# Replacing residues in a nanobody against a bacterial CsbD-like domain-containing protein

Target sequence: MNWDRIEGNWKQFRGKVRERWGRLTDDDLDVINGNRQQLAGKLQENYGIAKDAADDEIEEFCRDIRDVQVNPKM

Starting nanobody, numbered sequentially along the chain: QVQLVESGGGMVQPGGSLRLSCAASGFTVSEVGMSWVRRAPGKGPEWVSTIYKSGGLTYYADSVKGRFTISRDNAKNTLYLQMNSLKPEDTALYYCARGSIVTLIYGPFAYWGQGTQVTVSS

Every structure and binding outcome described here is predicted by computation, not measured.

## Val32→Tyr + Gly33→Ala + Val102→Ala + Pro108→Leu

With these four replacements installed, the nanobody is predicted to be a superior binder, and this mutant becomes the parent, the design on which new replacements are made. In CDR1, Tyr32 rests against target Glu60 and Arg63, which valine only grazed, while Ala33 loses glycine's backbone hydrogen bond to Glu60. In CDR3, Ala102 keeps target Tyr47 but releases Trp21 and Glu57, and Leu108 finds no stable partner. The broad tyrosine ring may supply the gain, but its effect is not isolated.

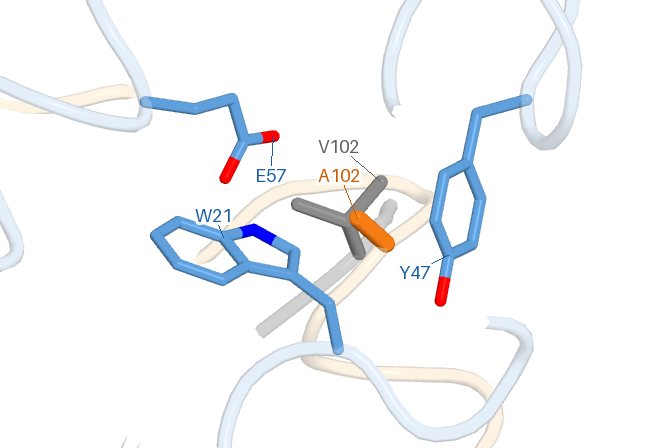
Val102→Ala near target Trp21, Tyr47 and Glu57, with the old side chain gray, the new one orange and target residues blue. Only one of the repeated predictions is pictured each time, with dashes for its possible hydrogen bonds; the discussion ignores those that don't recur across predictions.

## Ile101→Phe

Ile101→Phe is a probable improvement in binding. Isoleucine only brushes target Ile49, whereas phenylalanine lies against both Ile49 and Tyr47. The larger ring likely covers this hydrophobic patch more fully, and the mutant becomes the parent.

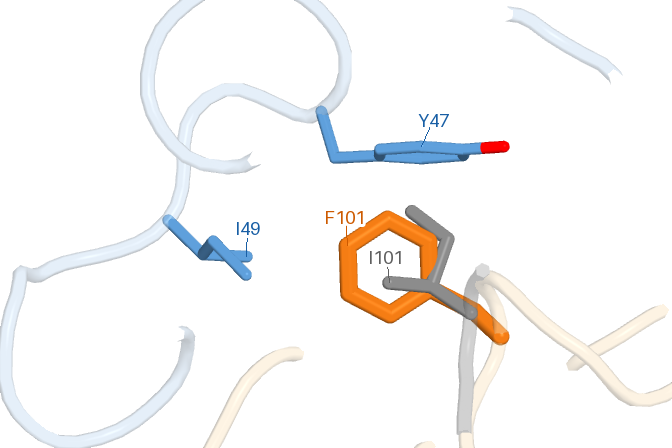
Ile101→Phe beside target Tyr47 and Ile49.

## Tyr106→Phe

In the Tyr106→Phe mutant, predicted recognition of the target is about equal to the parent's. Neither ring keeps a lasting contact from this CDR3 position, so the hydroxyl appears dispensable. The parent stays.

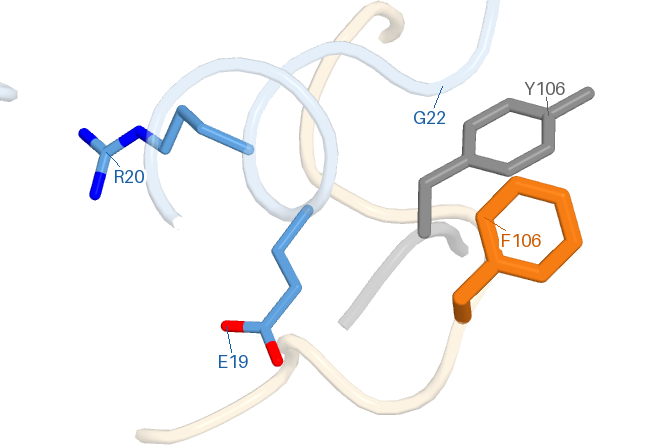
Tyr106→Phe with target Glu19, Arg20 and Gly22.

## Tyr32→Arg + Tyr52→Gly + Ser100→Ile + Leu108→Val

With this set installed, the nanobody is expected to be a far inferior binder, and the parent stands. The mutant cannot be placed reliably on the target. In the parent, Tyr52 and Ser100 hydrogen-bond to target Glu57, Tyr32 covers target Glu60 and Arg63, and Leu108 skims target Arg20. Removing the rings and hydroxyls plausibly undoes the grip on the acidic helix.

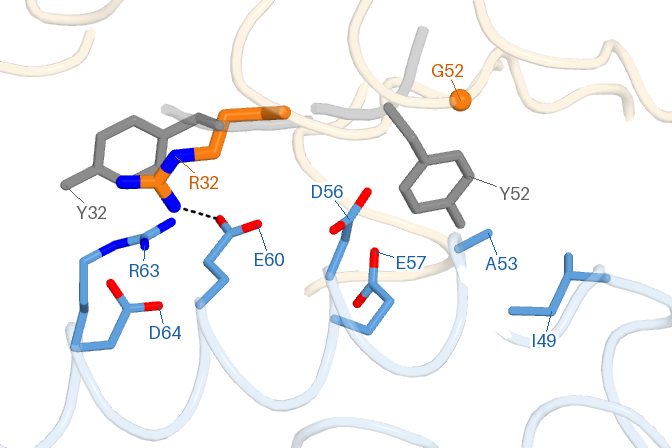
Tyr32→Arg and Tyr52→Gly with target residues including Ala53, Glu57, Glu60 and Arg63.

## Glu31→Asp + Tyr59→Val

Glu31→Asp + Tyr59→Val is a probable severe impairment and is dropped. No trustworthy complex emerges. The parent's Glu31 has a backbone hydrogen bond with target Arg63, while its Tyr59, in CDR2, leans on target Ile49 and hydrogen-bonds to the Ala50 backbone. Valine is the more drastic change, though this pair cannot separate the effects.

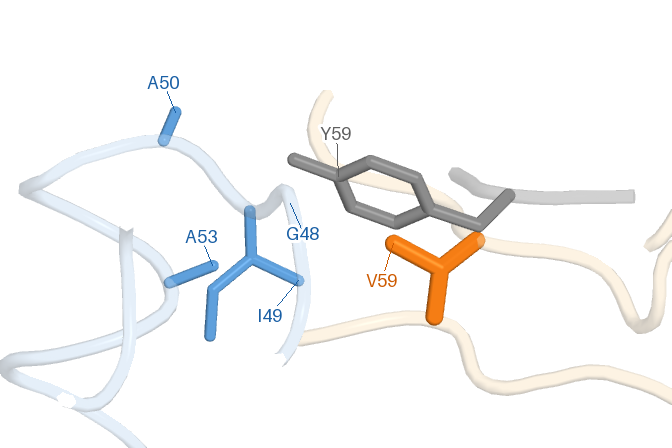
Tyr59→Val with target Gly48, Ile49, Ala50 and Ala53.

## Phe101→Met

In the Phe101→Met mutant, computed recognition roughly matches the parent's. Methionine keeps target Ile49 but loses Tyr47, while binder Tyr59 picks up target Ala53. A long, flexible hydrophobic side chain seems an adequate substitute, but Phe101 is retained.

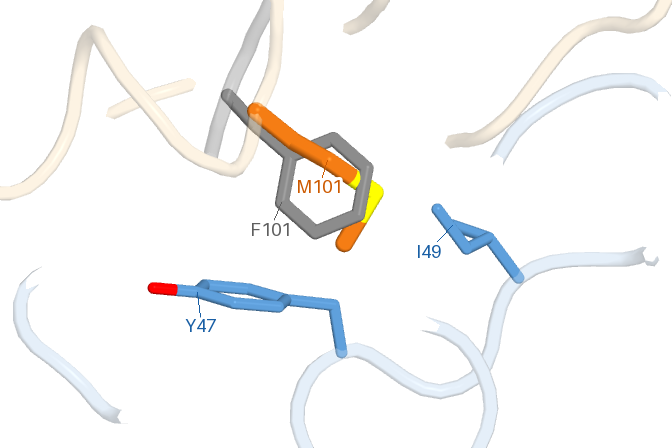
Phe101→Met beside target Tyr47 and Ile49.

## Tyr59→Val + Leu108→Glu

Carrying Tyr59→Val + Leu108→Glu, the nanobody is predicted to bind far worse, and neither is kept. Its position on the target is uncertain. Tyrosine's hold on target Ile49 and Ala50 is again removed, and an acid replaces a leucine that grazed target Arg20. Suspicion falls on the recurring valine.

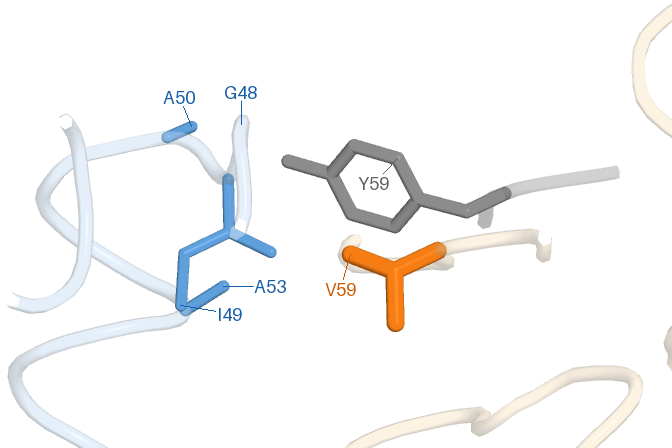
Tyr59→Val near target Ile49, Ala50 and Ala53.

## Tyr59→Val

Tyr59→Val alone is a probable severe impairment, so Tyr59 stays. Again no dependable complex forms, making this replacement sufficient to explain both earlier setbacks that contain it. Valine has no hydroxyl for the target's Ala50 backbone and is probably too short to reach Ile49.

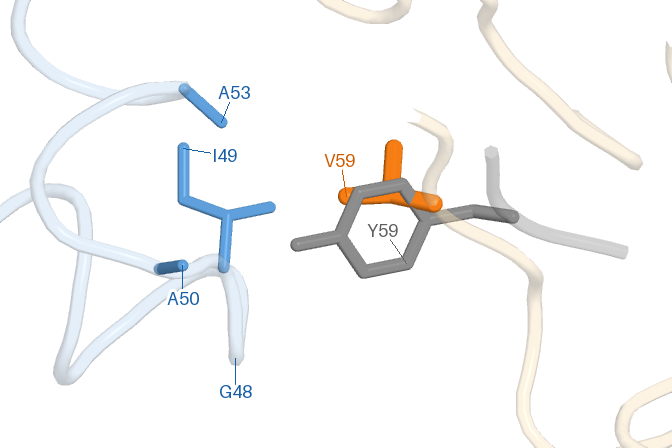
Tyr59→Val and target Gly48, Ile49, Ala50 and Ala53.

## Leu108→Tyr

In the Leu108→Tyr mutant, modelled recognition is about the same as in the parent, which is retained. Leucine's contact with target Arg20 is marginal, and tyrosine makes no persistent one, so there is apparently little to lose.

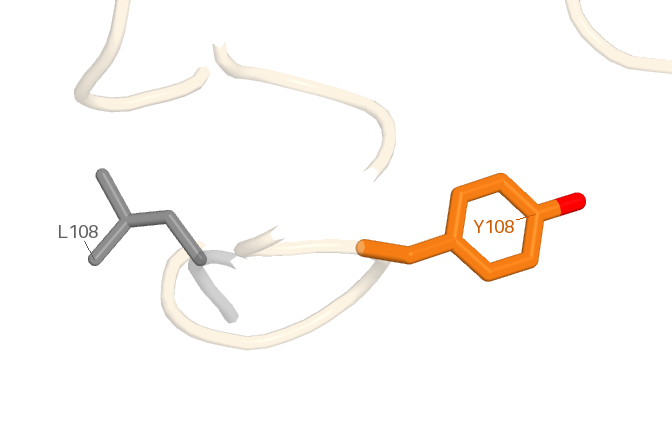
Leu108→Tyr, with the old binder laid onto the new pose and no target residue near enough to draw.

## Ala33→Ser

With Ala33→Ser installed, the nanobody is expected to be an equivalent binder, and Ala33 stays. In the current parent, alanine does show a backbone hydrogen bond to target Glu60. Serine keeps it and also bonds through its hydroxyl, perhaps gaining only as much as it costs to displace water.

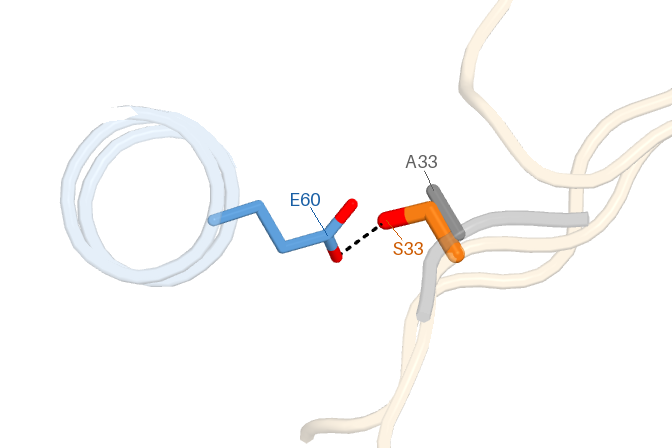
Ala33→Ser beside target Glu60.

## Leu57→Tyr + Ala102→Glu + Thr103→Leu + Ile105→Glu

This combination is a probable major impairment and is discarded. It yields no reliable binding arrangement. In the parent, Leu57 meets target Asp52 and Ala53, Ala102 meets target Tyr47, Thr103 meets target Arg20, and Ile105 has no regular partner. Glu102 might be repelled by nearby target Glu57, but the cause is unresolved.

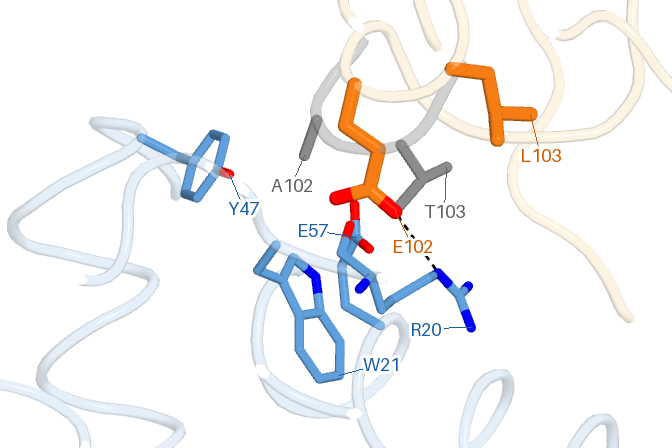
Ala102→Glu and Thr103→Leu with target Arg20, Trp21, Tyr47 and Glu57.

## Leu57→Arg + Tyr59→Met + Tyr106→Asp

In this mutant, predicted recognition is poorer than in the parent, which stands. Arg57 trades target Ala53 for Ala50 and forms a salt bridge with Asp52, and binder Ile105 now meets target Arg23 and Tyr47. Asp106 remains unengaged. Met59 keeps target Ile49 but loses the hydrogen bond to Ala50, a loss that may outweigh the new contacts.

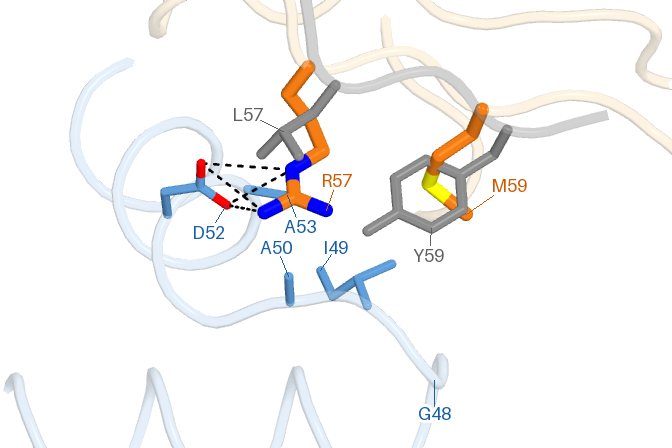
Leu57→Arg and Tyr59→Met with target Ile49, Ala50, Asp52 and Ala53.

## Tyr52→Arg + Leu57→Phe

With Tyr52→Arg + Leu57→Phe in CDR2, the nanobody is computed to be a much inferior binder, and the pair is rejected. No convincing placement is found. The parent's Tyr52 and Leu57 both sit against target Ala53, with the tyrosine also bonding to target Glu57. Arginine complements the helix's charge, but the new pair may not fit its shape.

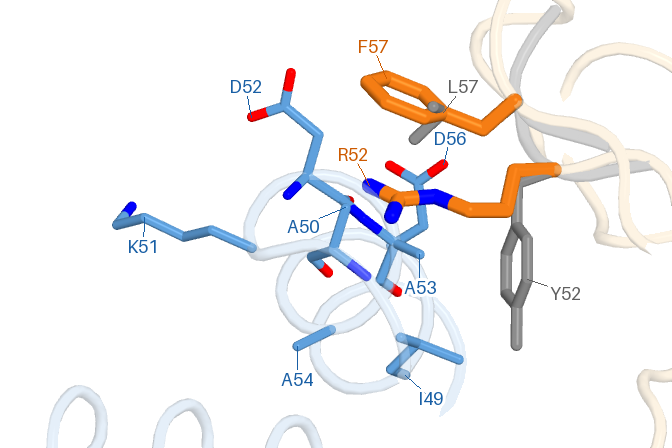
Tyr52→Arg and Leu57→Phe laid onto the parent's pose, near target Asp52, Ala53 and Asp56.

## Tyr52→Arg + Ser100→Lys + Tyr106→Trp + Leu108→Asp

These replacements are a probable severe impairment, leaving the parent unchanged. The mutant has no credible docked position. Binder positions 106 and 108 have little contact to lose, but Tyr52 and Ser100 give up their hydroxyls for target Glu57. Positive charges apparently cannot stand in for them in this combination.

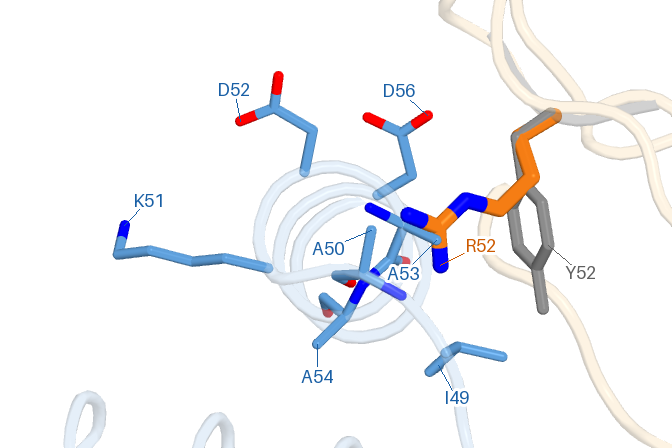
Tyr52→Arg laid onto the parent's pose, near target Ile49, Ala53 and Asp56.

## Thr103→Leu + Ile105→Glu + Tyr106→Ser

In this CDR3 mutant, predicted recognition is greatly improved, and it becomes the parent. Leu103 lies against target Arg20, as threonine did. Previously idle positions now engage: Glu105 forms a salt bridge with target Arg23, and Ser106 hydrogen-bonds to the backbone of target Glu19 and Arg20. Binder Leu108 also settles against Glu19.

The small serine may let the loop approach while glutamate anchors it, though credit belongs to the set. Since Leu103 and Glu105 are accommodated here, their earlier setback more likely involves Leu57→Tyr or Ala102→Glu.

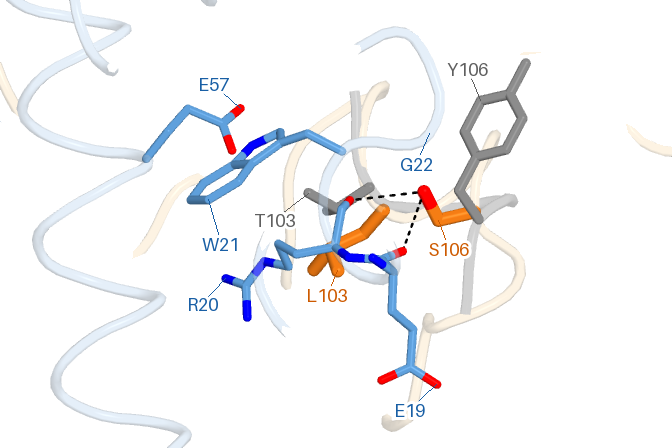
Tyr106→Ser and Thr103→Leu with target Glu19, Arg20, Trp21, Gly22 and Glu57.

## Val29→Phe + Glu31→Asp

With Val29→Phe + Glu31→Asp in CDR1, the nanobody is predicted to be a superior binder, and both are carried forward. Asp31 keeps the backbone hydrogen bond with target Arg63 and now nestles against that residue. Binder Tyr32 gains a hydrogen bond to target Asp64, while binder Ser106 loses its bonds to the target backbone. Neither residue at position 29 holds the target, so any contribution there is presumably indirect, perhaps through loop shape.

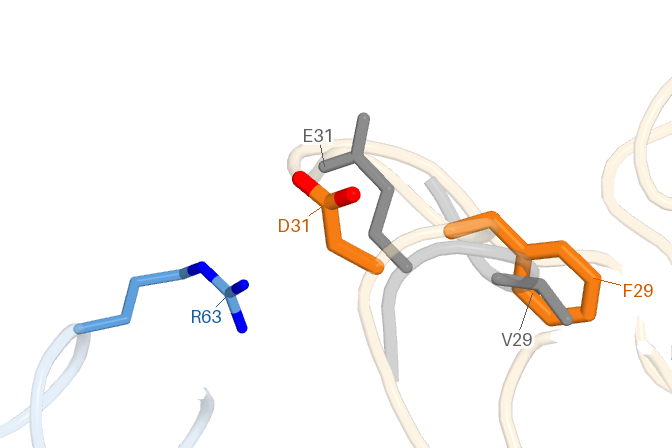
Glu31→Asp and Val29→Phe with target Arg63.

## Asp31→Glu + Gly56→Asn

Asp31→Glu + Gly56→Asn is probably a wash and is not adopted. Glu31 forms a salt bridge with target Arg63 but also approaches target Glu59, so attraction and repulsion may cancel. Binder Lys53 no longer sits close to the like-charged Arg63, without evident benefit, and binder position 56 stays out of contact.

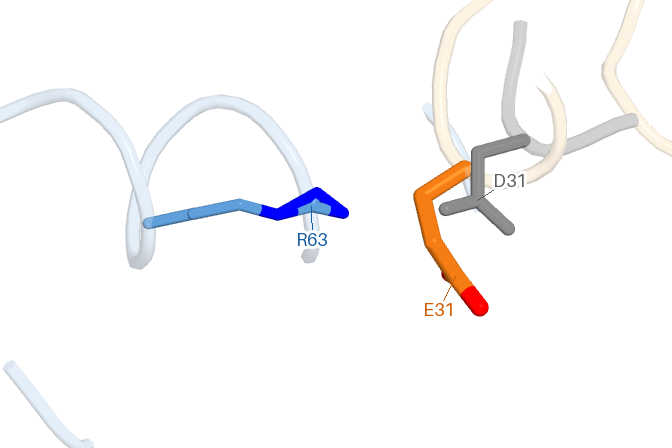
Asp31→Glu beside target Arg63.

## Asp31→Tyr + Glu105→Tyr + Leu108→Asp

In this mutant, computed recognition is far poorer than in the parent, which is kept. Tyr31 preserves the contacts with target Arg63. Tyr105, however, forfeits the salt bridge to target Arg23, and Asp108 puts a negative charge beside target Glu19, where leucine rested. These electrostatic changes are the likelier causes.

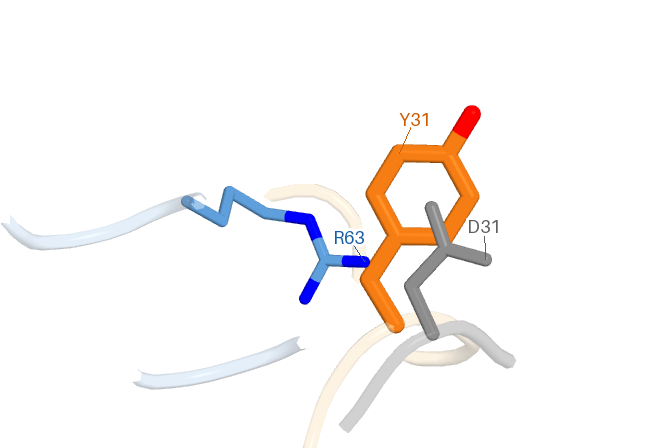
Asp31→Tyr beside target Arg63.

## Phe101→Val + Leu103→Gln + Ser106→Asn

With this trio installed, the nanobody is expected to be an inferior binder, and the parent remains. Gln103 still meets target Arg20, and Asn106 bonds to the backbone of target Glu19 and Arg20, where serine simply touched Arg20. Binder Ala102 gains target Trp21. However, Val101 loses target Ile49, and binder Tyr52 and Lys53 loosen their hold on target Asp56, which together may explain the decline.

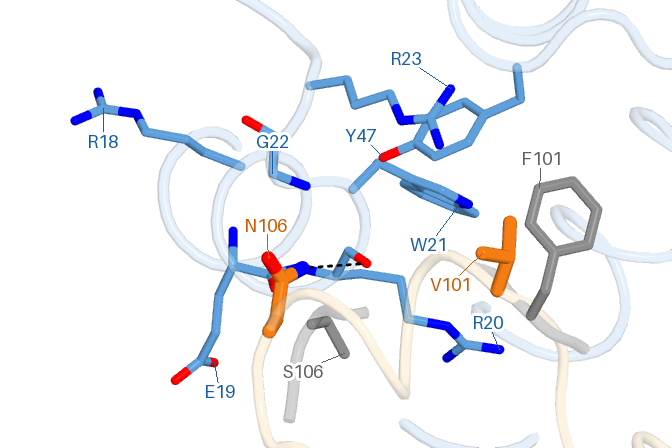
Ser106→Asn and Phe101→Val with target residues including Glu19, Arg20 and Tyr47.

## The best design and what the predictions favor

The best design carries Val29→Phe + Glu31→Asp + Val32→Tyr + Gly33→Ala + Ile101→Phe + Val102→Ala + Thr103→Leu + Ile105→Glu + Tyr106→Ser + Pro108→Leu. It is predicted to bind far better than the starting nanobody, with a confidently modelled interface.

Final sequence: QVQLVESGGGMVQPGGSLRLSCAASGFTFSDYAMSWVRRAPGKGPEWVSTIYKSGGLTYYADSVKGRFTISRDNAKNTLYLQMNSLKPEDTALYYCARGSFALLESGLFAYWGQGTQVTVSS

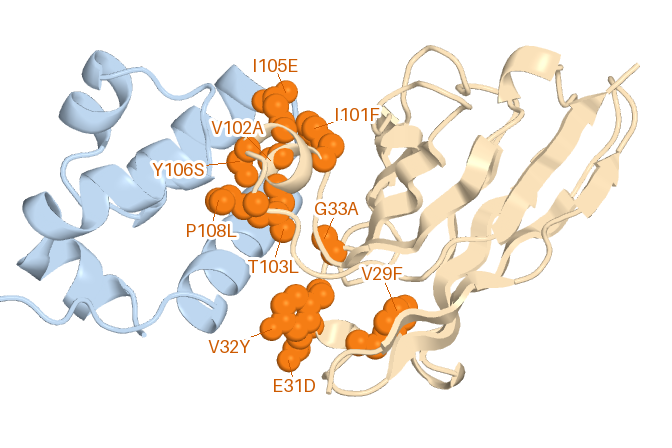
The final complex, with the target pale blue, the binder pale orange and side chains that differ from the start as orange spheres.

Along the target's acidic helix, the predictions favor rings and hydroxyls. Binder Tyr52 and Ser100 bond to target Glu57, and binder Tyr32 spans target Glu60, Arg63 and Asp64. Binder Lys53 pairs with target Glu59, while binder positions 31 and 33 make backbone hydrogen bonds and tolerate conservative changes.

Around target Tyr47, Ile49 and Ala50, they favor tyrosine at binder position 59, which offers both a ring and a hydrogen bond, and a large hydrophobic residue, phenylalanine or methionine, at 101. Facing target Glu19, Arg20 and Arg23, the preferred binder combination is Leu103, an acidic Glu105, a small polar Ser106 and an uncharged Leu108.

The clearest thing to avoid is valine at binder position 59. Mutants with several replacements also argue, less directly, against replacing Tyr52 or Ser100, shrinking Phe101, removing the charge of Glu105, or placing an acid at 102 or 108. An added salt bridge or hydrogen bond does not by itself ensure better predicted binding, especially when an existing anchor is lost.